Side-chain replacements in a nanobody against a Bacteroidales DUF3791 protein

The target, a DUF3791 domain-containing protein from Bacteroidales or one domain of it: MTREHVEYITAVIGTLSLMLGVSSSCIYNRINAAGIIDGYLVKCYDVLHTFSLEYVAQDIIDIMKRKGLEIC

The starting nanobody: QVQLVESGGGLVQAGGSLRLSCTASGRVSDIYHMAWFRQAPGKEREFLATVNIEKGPPYYMDSVKGRFTISRDKGKNTVYLQMDSLKPEDTAVYYCTAIQLSSDFSYYWGQGTQVTVSS

Computed backbone of the complex, before any changes:
């Protein structure tokens, strides 16, 4: 995982924290357990990082809903 | 697996239009994002536009906004890039990409289609 990936993941989680009003630690734990950190944000970085952070954050909310999982 | 095939490229005069297509085949269920990139000779790949299968309007880079339109087929396995008011600097190989949200996230590229805009 590169520095660019770490910075991107941090920015996306921070955006989710602001949108949902919950801690970044809770968000990280939940979306990591759902495979979103390594399987989505890292694996698809080349496409995703070109989108706005808010667009990707909403993406993750929608993905979790599709999986029947709650973000915090 | 998913295979992506771009088509519709060719030679066009400046000011003209082209419509590119990208057709996904194979296991096409749960394709979530599709996007267009391009790569001009001697340059890095450049993102152009994306559409999400489930969410609102497409997203465009400023350099093509107002000139290019991404759209999708109702069947959801084909996306289009309508390119209007073409300029010589739009000359590039145009690539389609897809993200699939099956049990594993998967990310695919097509082989590209050449677009050449003559002055």
């Amino acid at each position: 995982m590169t520095r660019e990936h770490v910075e991107y993941i941090t920015a996306v989680i921070g955006t989710l924290s602001l949108m949902l009003g919950v801690s970044s630690s809770c968000i990280y734990n939940r979306i990591n357990a759902a495979g979103i950190i390594d399987g989505y944000l890292v694996k698809c970085y080349d496409v995703l990082h070109t989108f706005s952070l808010e667009y990707v954050a909403q993406d993750i909310i929608d993905i979790m809903k599709r999986k029947g999982l709650e973000i915090c | 697996q998913v295979q992506l095939v771009e088509s519709g490229g060719g030679l066009v005069q400046a000011g003209g239009s082209l419509r590119l297509s990208c057709t996904a085949s194979g296991r096409v269920s749960d394709i979530y994002h599709m996007a267009w990139f391009r790569q001009a000779p001697g340059k890095e790949r450049e993102f152009l536009a994306t559409v999400n299968i489930e969410k609102g309007p497409p997203y465009y880079m400023d350099s093509v906004k107002g000139r290019f339109t991404i759209s999708r087929d109702k069947g959801k396995n084909t996306v289009y890039l309508q390119m209007d008011s073409l300029k010589p600097e739009d000359t590039a190989v145009y690539y389609c990409t897809a993200i699939q949200l099956s049990s594993d996230f998967s990310y695919y590229w097509g082989q590209g289609t050449q677009v050449t805009v003559s002055s």

The site is mostly helical. It combines the target's aromatic and aliphatic residues (Y40, V47, F51, Y55, I63) with acidic D59 and D62 and basic K43, R66 and K67. Numbering runs sequentially along each chain, not by an antibody scheme. All structures and outcomes here are model predictions, and experiments might show something different. Each round edits the incumbent, the best design so far, beginning with a nanobody that the model cannot place reliably on the target.

Round 1. K55R, in CDR2, improves predicted binding and gives a new incumbent. The complex now has a defined pose, in which the arginine lies against the target's Y55, Q58 and D59, hydrogen-bonds to that tyrosine's backbone and forms salt bridges with D59 and D62. Its broad guanidinium group probably bridges these acids better than lysine's compact amine.

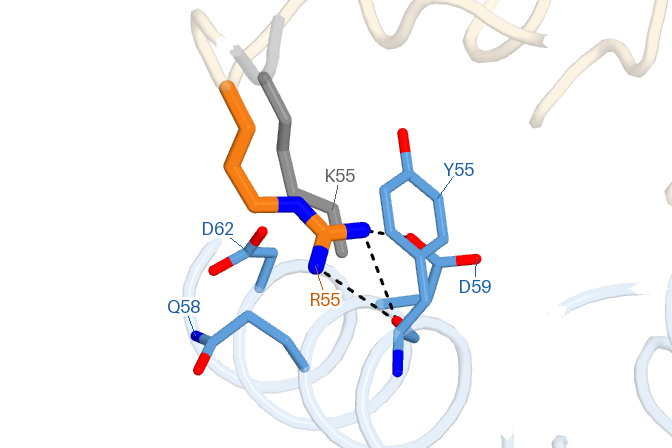
K55R beside target Y55, Q58, D59 and D62, with the old side chain gray, the new one orange and target residues blue. Only one of the repeated predictions is pictured each time, with dashes for its possible hydrogen bonds; a bond that most other predictions lack is treated as absent in the text.

Round 2. H33E in CDR1 and F105I in CDR3 together come out behind in the prediction. The histidine had touched the target's F51 and Y55 and hydrogen-bonded to D59, while the phenylalanine had covered G39, Y40 and I63. The variant has no reliable pose, and the two effects cannot be separated.

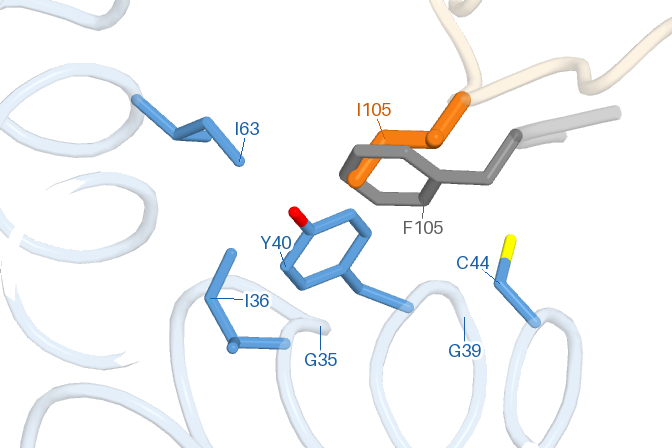
F105I near target G39, Y40 and I63.

Round 3. H33N is predicted to be harmful. Asparagine keeps none of the histidine's contacts with the target's F51, Y55 and D59, perhaps because it is too short. The nanobody's E54 exchanges a like-charge encounter with target D62 for packing, but this does not compensate.

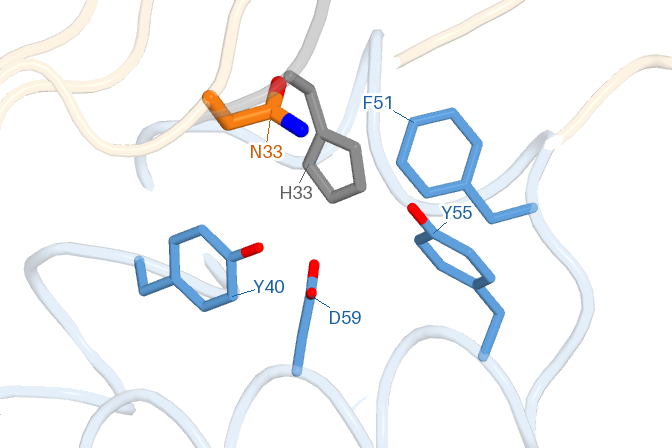
H33N near target F51, Y55 and D59.

Round 4. With T50K and Y59L in CDR2, predicted binding is reduced and the pose becomes uncertain. Both original residues rested on the target's F51 and Y55, and the tyrosine also hydrogen-bonded to the backbone of target S52. Adding a charge or removing a ring could each disturb this aromatic patch.

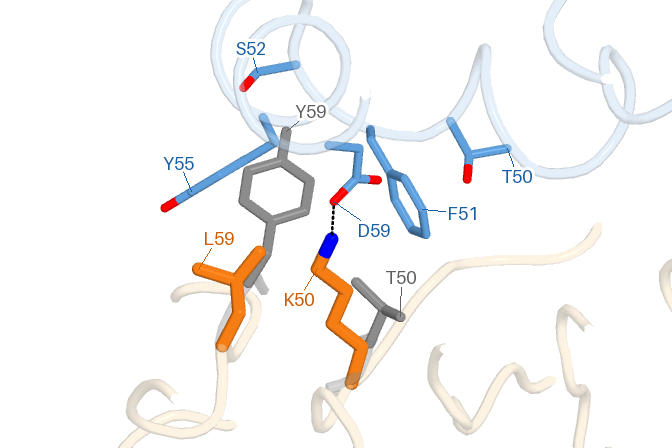
T50K and Y59L near target F51, S52 and Y55.

Round 5. Y32F, in CDR1, comes out ahead in the prediction and is kept. The tyrosine's hydrogen bonds to target D62 and the D59 backbone disappear, but the ring stays against D59 and I63 and now packs against D62. Nanobody R55 gains a hydrogen bond to the backbone of target Q58. The ring's fit seems to matter more than the hydroxyl.

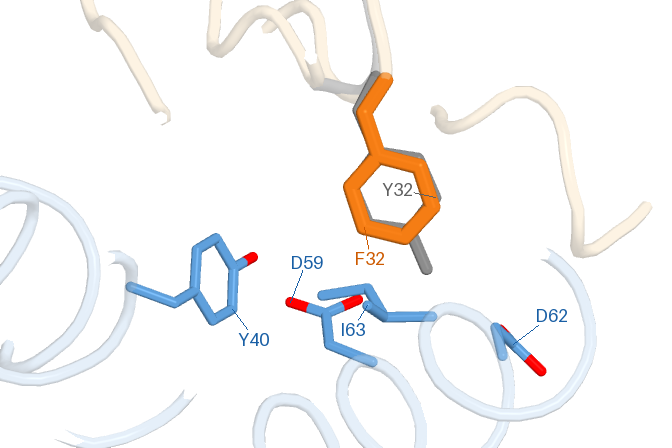
Y32F beside target D59, D62 and I63.

Round 6. R55Y, paired with D104Y in CDR3, is predicted to be very harmful, leaving no dependable pose. The aspartate had only grazed the target's K43, whereas the arginine had paired with D59 and D62. Losing that positive charge is the likelier cause, though the replacements are not tested apart.

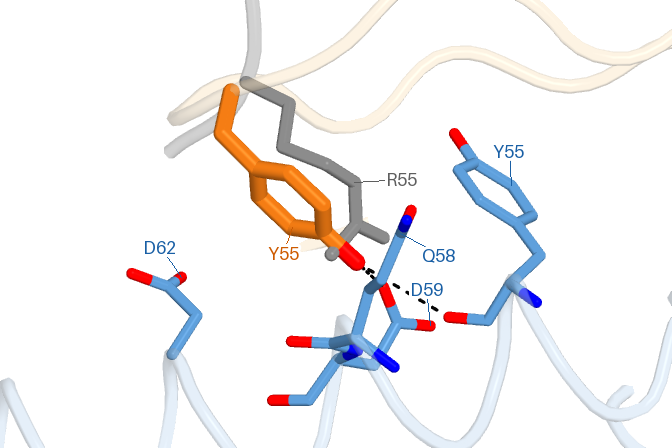
R55Y near target Y55, Q58, D59 and D62.

Round 7. L101V and Y107L, both in CDR3, are predicted to be helpful and join the incumbent. Valine retains the target's I63 but lets go of R66. Leucine keeps the tyrosine's packing against target C44 and V47 without its hydrogen bond to D46. Meanwhile nanobody F32 reaches target R66 and nanobody I99 reaches C44, so the smaller side chains may let their neighbors settle closer.

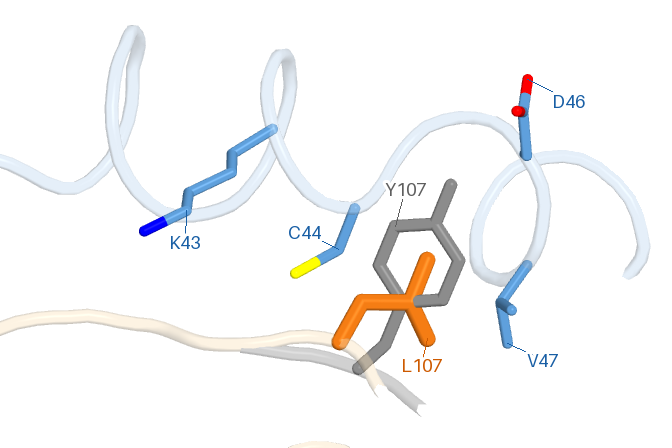
Y107L near target C44, D46 and V47.

Round 8. F105I, this time alone, falls far behind in the prediction. Isoleucine preserves contact with the target's G39 and Y40 and the backbone hydrogen bond to K43, but misses I63. Nanobody H33, R55 and I99 each lose a contact too. In this setting, failing to span Y40 and I63 appears to loosen the wider interface.

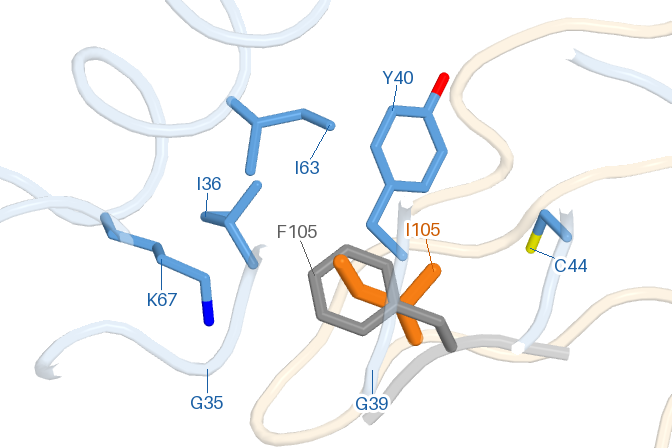
F105I near target G39, Y40 and I63.

Round 9. H33E returns with E54D in CDR2, and predicted binding is improved, so both are carried forward. E33 packs against and hydrogen-bonds to the target's Y55, but gives up F51 and places its negative charge near D59. D54 keeps the salt bridge to target R66 while approaching the like-charged D62. With these repulsions, the contacts do not readily explain the gain.

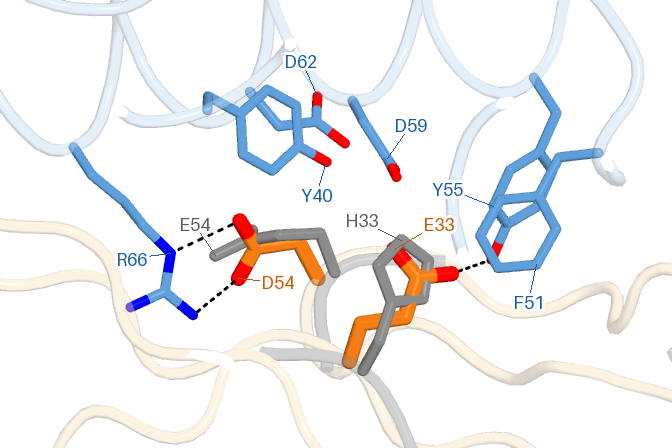
H33E and E54D near target Y55, D59, D62 and R66.

Round 10. R55K, with S102I in CDR3, reduces predicted binding. Lysine holds none of the arginine's contacts, including the salt bridges to target D59 and D62, while position 102 merely brushes target K67 either way. New links from nanobody D30 to target R66 and from N52 to D62 fall short. As in round 1, charge alone seems insufficient at position 55.

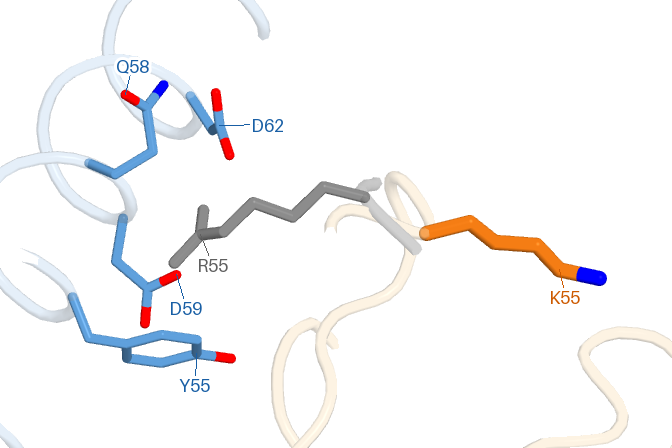
R55K near target Y55, Q58, D59 and D62.

Round 11. S103Y, in CDR3, leaves predicted binding essentially unchanged, and the incumbent stays. Serine and tyrosine alike only skim the target's K67, so the added ring apparently finds little to hold.

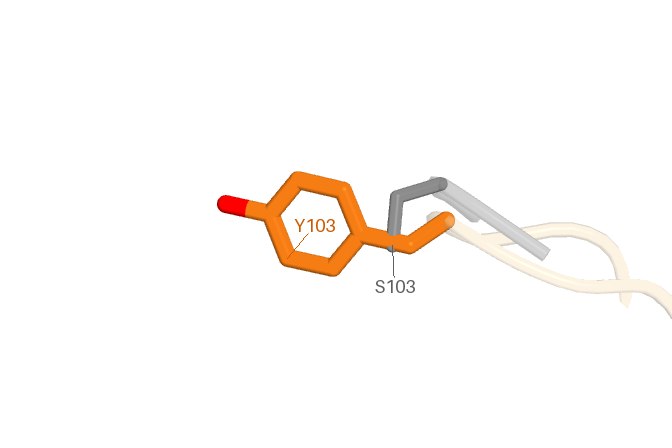
S103Y, with no target residue close enough to draw.

Round 12. F32L and S103L come out behind in the prediction. L32 keeps the target's D59 and I63 and adds Y40, but loses D62 and R66. L103 makes no lasting contact. Nanobody R55 sheds some contacts, while D30 gains a salt bridge to target R66. Since position 103 tolerated tyrosine, the missing ring at 32 is the stronger suspect.

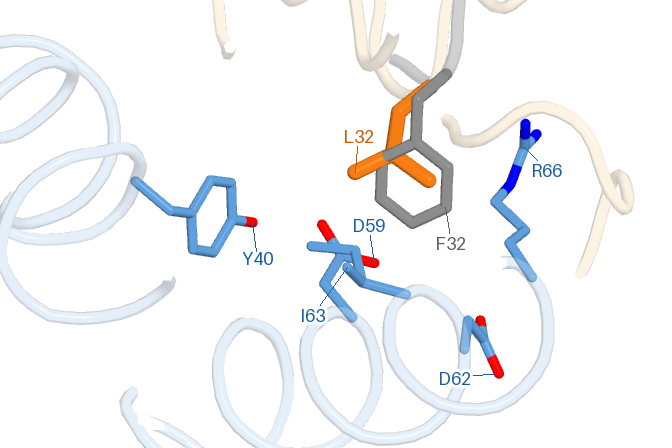
F32L near target Y40, D59, D62, I63 and R66.

Round 13. P58T in CDR2 and S102G are predicted to be helpful, and the pair enters the incumbent. Neither does much directly: threonine grazes the target's Y55, and glycine, like serine, grazes K67. Around them, nanobody D30 pairs with target R66, the P57 backbone hydrogen-bonds to target Y55, and R55 shifts its packing from that tyrosine to D62. D54 escapes the repulsion of target D62. Extra backbone freedom may allow this rearrangement.

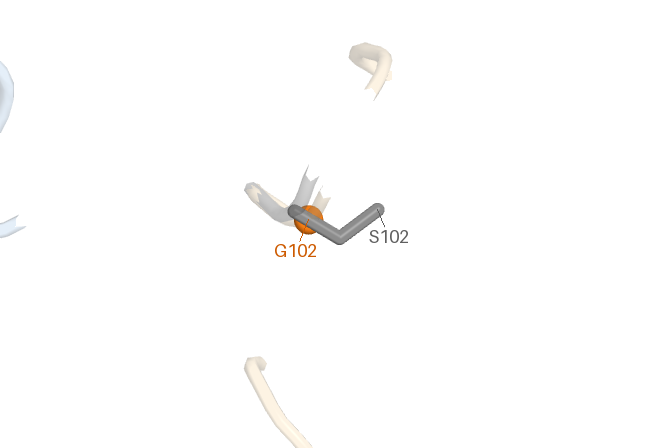
S102G, with no target residue near enough to be shown.

Round 14. T50W sharply reduces predicted binding. Tryptophan touches the same target residues as threonine, F51 and Y55, but nanobody E33 loses its packing against the former and its hydrogen bond to the latter. The salt bridge from nanobody D30 to target R66 also breaks. The large ring probably crowds a space suited to a small residue.

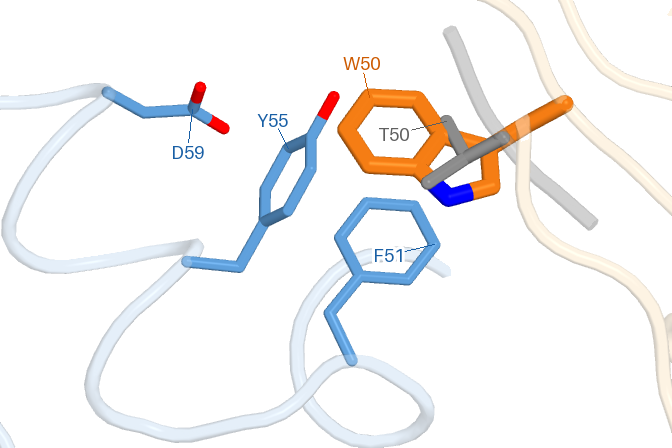
T50W beside target F51, Y55 and D59.

Round 15. Q100F and F105I, both in CDR3, come out ahead in the prediction and are adopted. Position 100 has no persistent target contact before or after. Unlike in round 8, I105 reaches both Y40 and I63 on the target, though it leaves G39. Target R66 trades its salt bridge with nanobody D30 for hydrogen bonds to the D30 and I31 backbones, and nanobody N52 bonds to target D62. F100 or the replacements adopted since round 8 may position the loop to suit isoleucine.

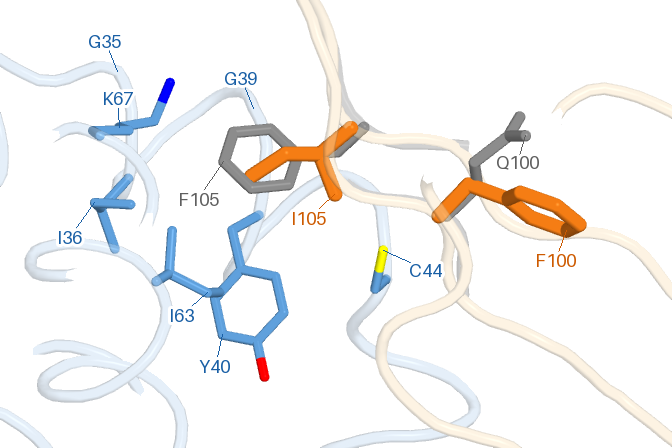
Q100F and F105I, with target G39, Y40 and I63 among the residues drawn.

Round 16. F32E with Y59W is predicted to be harmful. Glutamate forms a salt bridge with the target's R66 but sits near the like-charged D59 and loses much of the ring's packing. Tryptophan retains the tyrosine's contacts with target F51, S52 and Y55. The hydrogen bonds gained in round 15 vanish. The contacts point more toward position 32, without isolating it.

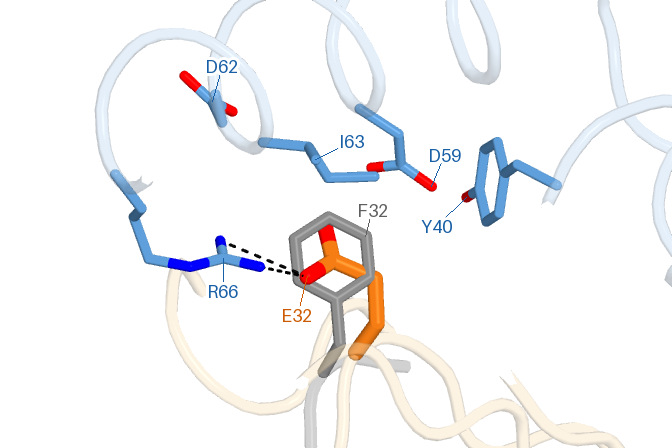
F32E near target D59, D62, I63 and R66.

Round 17. E33I and I105W land far behind in the prediction. I33 keeps the target's F51 but loses Y55. Tryptophan spreads onto target I36, G39 and K67, yet nanobody D30, I31 and F32 lose their contacts with target R66. Either replacement might displace CDR1, and broader contact at 105 does not make up for the losses.

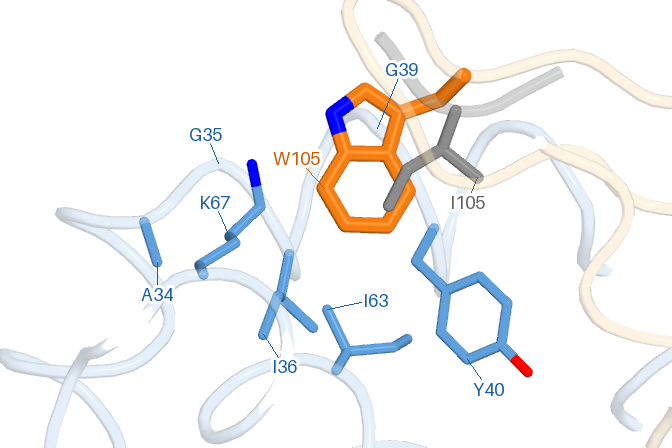
I105W near target I36, G39, Y40, I63 and K67.

The best design is the incumbent from round 15, which carries Y32F, H33E, E54D, K55R, P58T, Q100F, L101V, S102G, F105I and Y107L. Its modelled interface is confident, and it comes out far ahead of the start in the prediction.

Its sequence: QVQLVESGGGLVQAGGSLRLSCTASGRVSDIFEMAWFRQAPGKEREFLATVNIDRGPTYYMDSVKGRFTISRDKGKNTVYLQMDSLKPEDTAVYYCTAIFVGSDISLYWGQGTQVTVSS

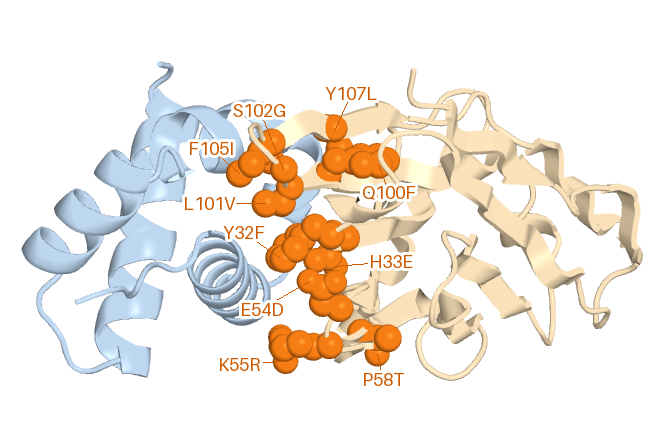
The final complex, with the target pale blue, the nanobody pale orange and side chains that differ from the start as orange spheres.

For this target, the predictions favor arginine at nanobody position 55, facing the acidic D59 and D62, and phenylalanine at 32, lying across those residues, I63 and R66. Target R66 also engages nanobody D54 and the CDR1 backbone. The target's F51 and Y55 are well served by a small threonine at 50, an aromatic ring at 59 and a polar residue at 33 long enough to reach them. In CDR3, the preference is for moderately sized hydrophobic residues at 99, 101, 105 and 107, covering target Y40, C44, V47 and I63, with 105 spanning Y40 and I63. Nanobody framework residues F37, F47 and W109 extend the packing over target V47, T50 and F51.

The predictions argue against bulk at nanobody position 50, asparagine at 33 and, less directly, loss of the ring at 32. They also disfavor giving up arginine at 55, even for lysine. Isoleucine at 105 and glutamate at 33 are favored only in certain combinations, so each needs judging alongside the rest of the design.